The target is a dTDP-4-dehydrorhamnose 3,5-epimerase-like protein from Pseudomonadota.

Target sequence: MVWRNSYLPTERFAYQVPQYADPRGVFVEMLKTPDCGQFSCFTAHPGITRGGHYHHTKTEKFLVIKGQALFRFRHLLTDERVELRTSGDKPQVVDTIPGWAHDITNVGTDEMVVVLWANEVFDREKPDTVGCGV

Starting minibinder: HSDREEEERRVEFMLRFSEILLEALEDMLRRVEREDGGDDSEERREVIDFIRFLIRTVRALIERLRRELEELRSS

Computed backbone of the complex, before any changes:
Amino acid sequence: MVWRNSYLPTERFAYQVPQYADPRGVFVEMLKTPDCGQFSCFTAHPGITRGGHYHHTKTEKFLVIKGQALFRFRHLLTDERVELRTSGDKPQVVDTIPGWAHDITNVGTDEMVVVLWANEVFDREKPDTVGCGV
Amino acid sequence: HSDREEEERRVEFMLRFSEILLEALEDMLRRVEREDGGDDSEERREVIDFIRFLIRTVRALIERLRRELEELRSS
Repeated sequence: MVWRNSYLPTERFAYQVPQYADPRGVFVEMLKTPDCGQFSCFTAHPGITRGGHYHHTKTEKFLVIKGQALFRFRHLLTDERVELRTSGDKPQVVDTIPGWAHDITNVGTDEMVVVLWANEVFDREKPDTVGCGV
Repeated sequence: HSDREEEERRVEFMLRFSEILLEALEDMLRRVEREDGGDDSEERREVIDFIRFLIRTVRALIERLRRELEELRSS
């Protein structure tokens, strides 16, 4: 828990800056709250796929604010597959489902920008994100 | 001190990024609310509610970042 008081100096309320810039794009942890979740934003270049993982209990809400996205889901036990397209022009809230591997691909020609809200804060010591092909 | 200057630059970046994000979210909300379909579907309500939630969150973040920036510059 990094938050104690909204008026304390910045060393008590550390904000994440871009931590992961790589060939896929940029991922930014915008806000971590003590009790109710985490807000993040990421980008992806045309053709890039992000994700390829599942969660045991965490749920996430995604909103594509710019670009064209293809979400893919695969049920880990039955191998059932689902696809969903969304875009900044026709926004949809995409919920991840525990027990399904998921990824997101920029199927457009411009940079894709996505915001997400996770109902649990990412904990590097107890992660609930498992790499898995879709 | 170089650590403090780095921290100030980080806060300035986050503030600028958050302000741009807020504008994008507000533009999106206006577009979604103006669609003439008259659709009150649960799906549409969920999108609107989530965008509104994100706007409130980003506004709160901007307020905190502005306060942090003032503190860094005044000490």

All structures and outcomes here are computed predictions, judged at the binding interface rather than measured.

Problem: Suppose someone swaps R67F into the binder. Is that an upgrade for predicted binding?

Solution: No, more of a wash. R67, on the binder's second helix, only grazes target S6, and phenylalanine finds no lasting partner. The starting design remains the incumbent.

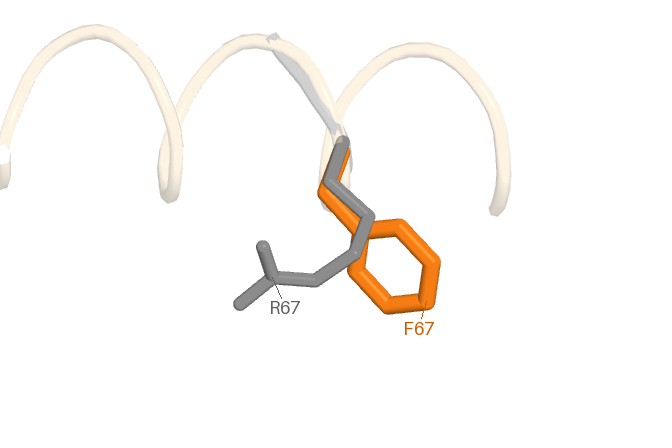
R67F, with the old binder overlaid on the new pose and no target residue near enough to draw; close-ups show old side chains gray, new ones orange and target residues blue. These views use one predicted model apiece and draw its polar contacts as dashes; the description keeps to bonds found in a majority of the models.

Problem: How does F13W/M28V alter the modelled interaction with the target?

Solution: It is greatly diminished, and the pair is dropped. Both sites lie on the first helix, where F13 makes no stable contact but M28 rests against target L63, I65, G88 and P91. The mutant has no reliable placement. Short, branched valine may fail to replace methionine, though this trial cannot separate the mutations.

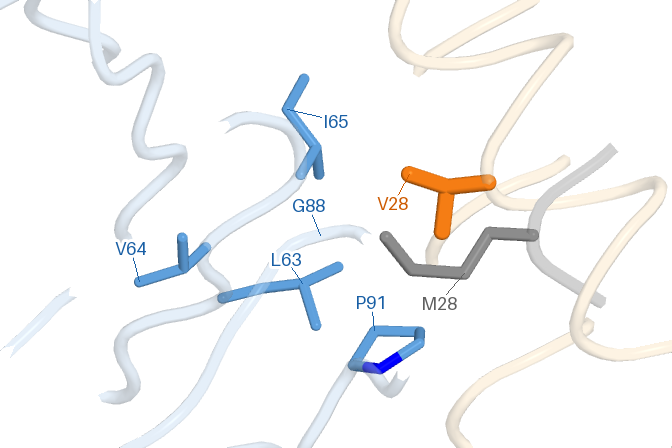
M28V with target L63, V64, I65, G88 and P91.

Problem: Does L72Y compromise recognition of the target?

Solution: No, predicted recognition is essentially unaffected. Near the end of the second helix, neither leucine nor tyrosine holds a contact with the target. The incumbent stays.

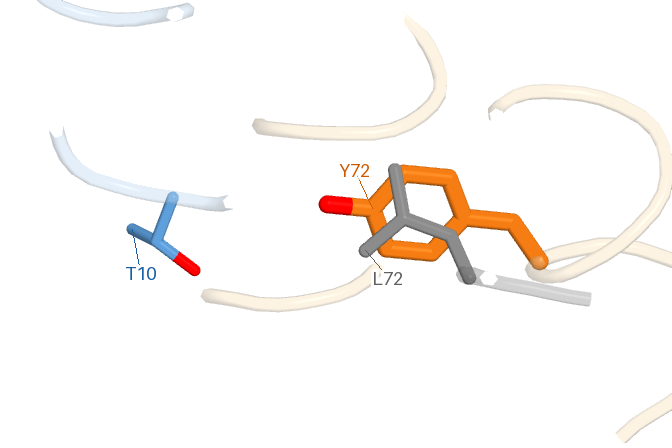
L72Y with target T10.

Problem: Would F13W/I51L be an upgrade for binding?

Solution: Yes, a predicted upgrade, and the new incumbent. Tryptophan's larger ring reaches target V17 and V28, while L51, on the second helix, settles against target L63, which isoleucine only brushed. The binder shifts: its R31 gains a hydrogen bond to the backbone of target D89, its M28 leaves target L63, and its V32 leaves target P91. Neither mutation can claim the gain alone, but tolerance of W13 here casts suspicion on M28V in the earlier pair.

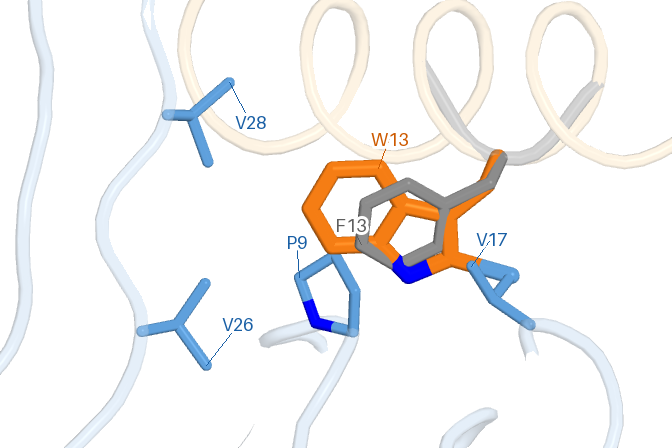
F13W with target P9, V17, V26 and V28, the old binder overlaid on the new pose.

Problem: What does E46M do to the interaction?

Solution: The predicted interaction is sharply diminished, so E46 stays. This second-helix glutamate forms a salt bridge with target K61 and lies against target V93, despite the like charge of target D95 nearby. With methionine, the binder cannot be placed with confidence. The charge pairing probably matters more than any relief from repulsion.

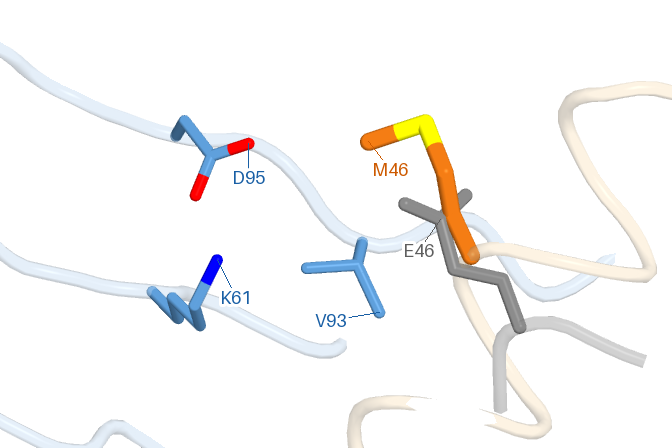
E46M with target K61, V93 and D95.

Problem: Does M28L compromise recognition?

Solution: Yes, severely in the prediction, and the incumbent stands. M28 lies against target I65, G88 and P91, whereas the leucine variant yields no dependable pose. Both residues are hydrophobic, so this particular arrangement may rely on methionine's reach and flexibility.

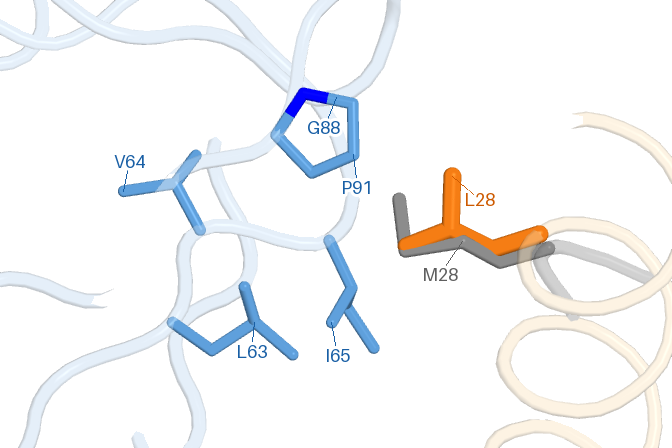
M28L with target L63, V64, I65, G88 and P91.

Problem: Suppose L51A goes in. Is binding expected to improve?

Solution: No, it is about even, and L51 is kept. Alanine gives up the contact with target L63, and the binder repositions. Its L21 trades target F39 for M30 and its V32 regains target P91, while its W13 loses target V17 and its M28 loses target G88. Leucine's contact seems dispensable, perhaps because packing elsewhere compensates.

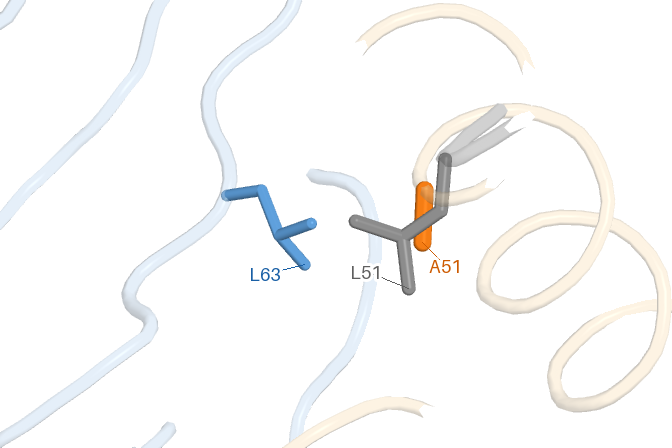
L51A with target L63.

Problem: How does M14H change the interaction?

Solution: It leaves the modelled interaction largely unaltered. On the first helix, M14 covers target strand residues V28 and M30. Histidine keeps M30 and hydrogen-bonds to its backbone, but loses V28, and binder W13 slips off target V17. The polar gain may offset the lost hydrophobic contact. M14 stays.

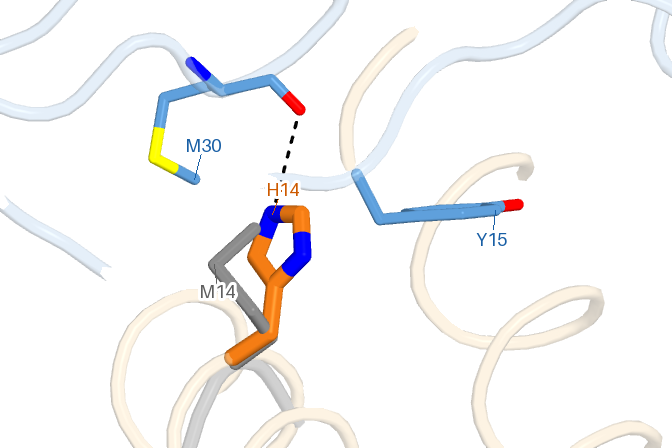
M14H with target Y15 and M30, the old binder overlaid on the new pose.

Problem: Is recognition compromised by L54S?

Solution: No, predicted recognition improves, and this becomes the incumbent. L54, on the second helix, touches target F39 and V115, and serine keeps only F39. As the pose shifts, binder L21 reaches target M30, binder F50 reaches target L116 and binder T57 reaches target L31. In exchange, W13 loses target V17 and L21 loses target F39. A smaller side chain plausibly lets the helices seat better on the target's strands.

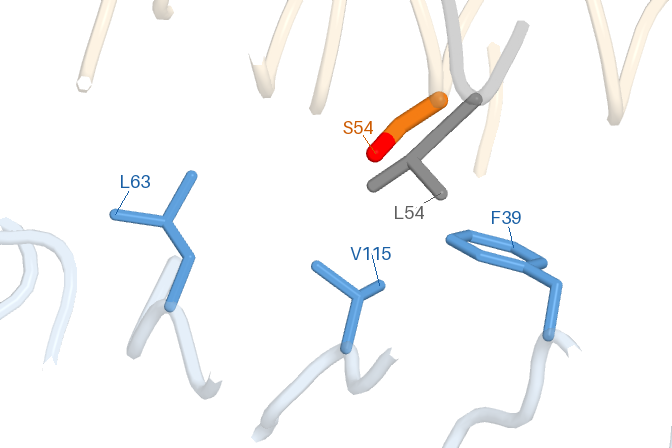
L54S with target F39, L63 and V115.

Problem: Would swapping in F17L be an upgrade?

Solution: No, a large predicted downgrade, so F17 is retained. From the first helix, its ring lies against target V28 and C41. Leucine loses C41 and scarcely reaches V28, suggesting that this patch needs the ring's breadth as well as its hydrophobicity.

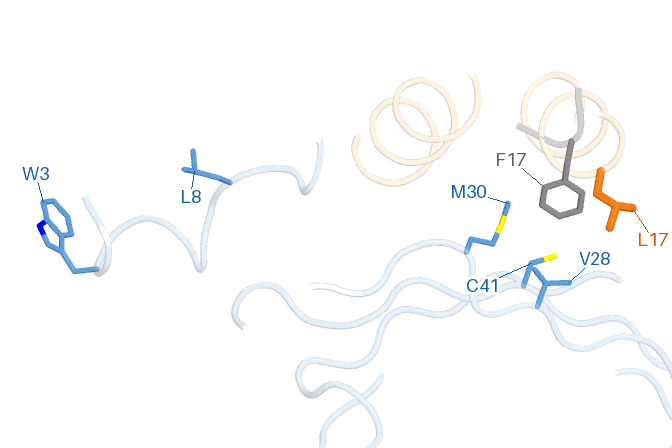
F17L with target W3, L8, V28, M30 and C41.

Problem: How does W13S alter the interaction?

Solution: The computed interaction is diminished, and W13 stays. Tryptophan covers target V28, while serine merely skims target Q19. Binder M14 picks up target V17, apparently too little to replace the large nonpolar ring.

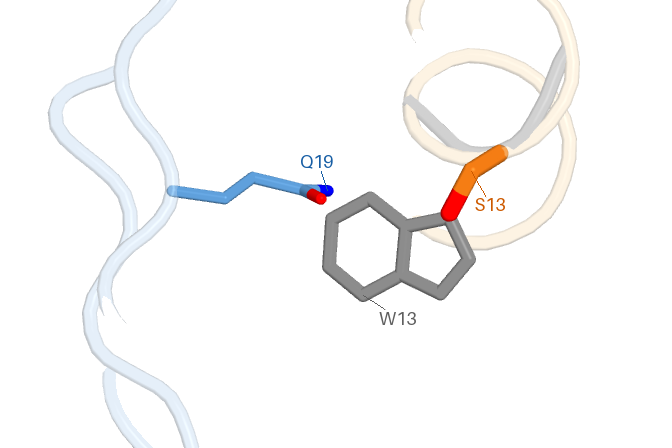
W13S with target Q19, the old binder overlaid on the new pose.

Problem: Does S18T compromise recognition of the target?

Solution: No, recognition is predicted to improve, and T18 joins the incumbent. At this first-helix site, serine and threonine both just brush target M30, and the new contact is between binder M14 and target V17. The extra methyl group may adjust local packing, but the contacts do not fully explain the gain.

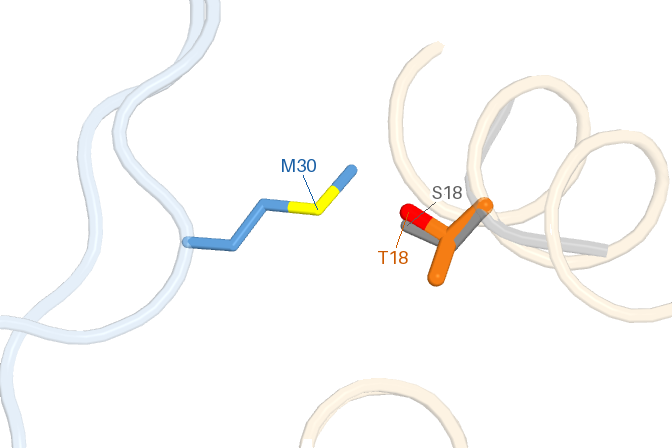
S18T with target M30, the old binder overlaid on the new pose.

Problem: Suppose someone tries A24F. Is that an upgrade?

Solution: No, a steep downgrade in predicted binding, and it is discarded. A24, on the first helix, lightly touches target strand residues I65 and K66. With phenylalanine, no trustworthy pose emerges, probably because a gap that suits a methyl group cannot hold a ring.

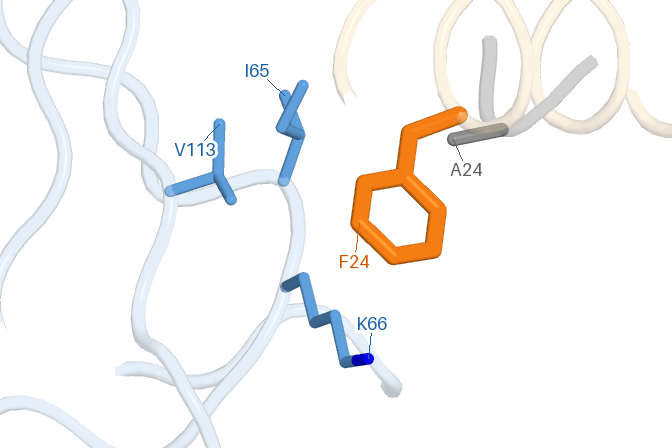
A24F with target I65, K66 and V113.

Problem: What does V47F/L61V do to the interaction?

Solution: It greatly diminishes the modelled interaction, and the incumbent holds. Both sites are on the second helix: V47 meets target loop residues P91 and Q92, and L61 meets target F13, Y15 and M30. The mutant's placement is uncertain. Phenylalanine may crowd the loop, or valine may leave a hollow, and the trial cannot say which.

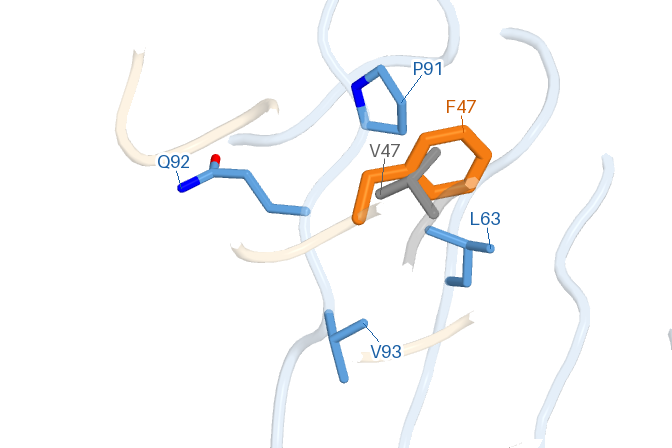
V47F with target L63, P91, Q92 and V93.

Problem: Does E43T compromise recognition?

Solution: No, predicted recognition is about the same, and E43 remains. This second-helix glutamate has no consistent partner, while threonine touches target Q92. Binder F50 gains target K61 and binder E46 escapes the like charge of target D95, but binder F53 loses target F39. These changes appear to cancel.

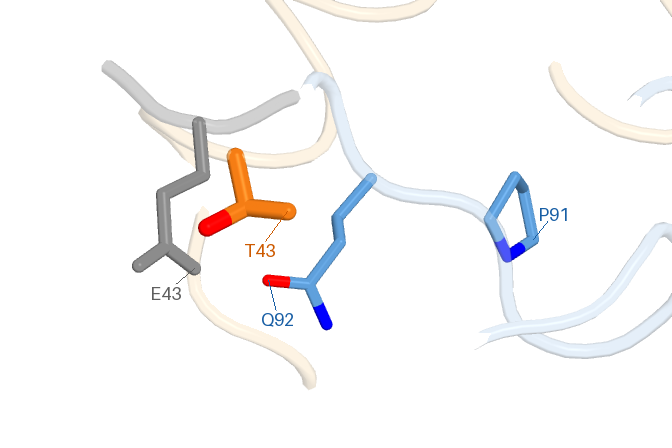
E43T with target P91 and Q92.

Problem: Would M28L be an upgrade now that the incumbent carries S18T/L54S?

Solution: No, more of a wash in the prediction, so M28 stays. Leucine keeps target I65 and P91 but loses G88, while binder R31 comes to rest against target D89. The same mutation was very costly earlier, so the intervening changes seem to have produced a fit that accommodates leucine. A mutation's effect depends on its background.

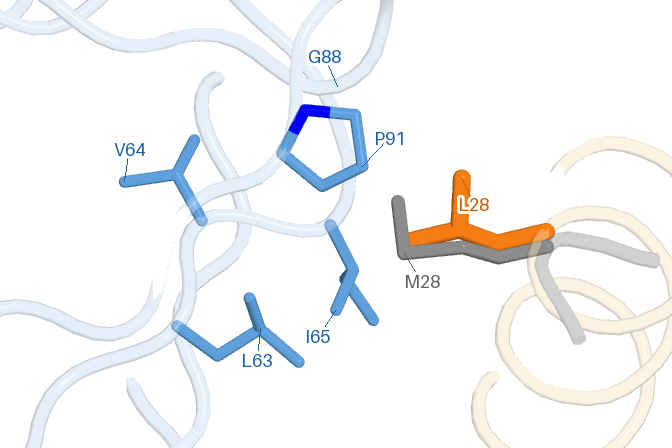
M28L with target L63, V64, I65, G88 and P91.

The best design carries F13W/S18T/I51L/L54S. Its predicted binding is far better than that of the starting design, and its interface is modelled with confidence.

Final sequence: HSDREEEERRVEWMLRFTEILLEALEDMLRRVEREDGGDDSEERREVIDFLRFSIRTVRALIERLRRELEELRSS

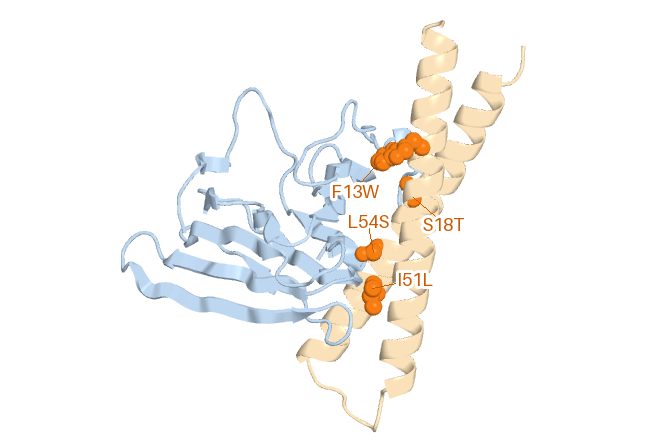
The final complex, with the target pale blue, the binder pale orange and side chains that differ from the start as orange spheres.

What does this target want from a binder? The predictions favor broad hydrophobic coverage of its strands. On the binder's first helix, that means aromatic W13 and F17 around target V26 and V28, L21 against target M30, C41 and V115, and M28 against target I65 and P91. Methionine is the safer choice at 28, since leucine is tolerated only in the later background. On the second helix, F50 and F53 meet target W3, F39 and W117, V47 meets the target's P91 loop, and L61 meets target F13, Y15 and M30, though none of these is tested alone.

Among polar contacts, the predictions favor an acidic side chain at binder position 46, facing target K61. The final model also has binder R31, R56 and R64 hydrogen-bonding to the target backbone, and binder E68 to target Y15. Small residues have their place too, with threonine preferred to serine at binder position 18, serine to leucine at 54, and alanine to phenylalanine at 24.

The changes to avoid are shrinking the binder's rings at 13 or 17, removing the charge at 46, adding a ring at 24 and introducing V47F/L61V. The swaps tried at 14, 43, 67 and 72, like alanine at 51, make little predicted difference.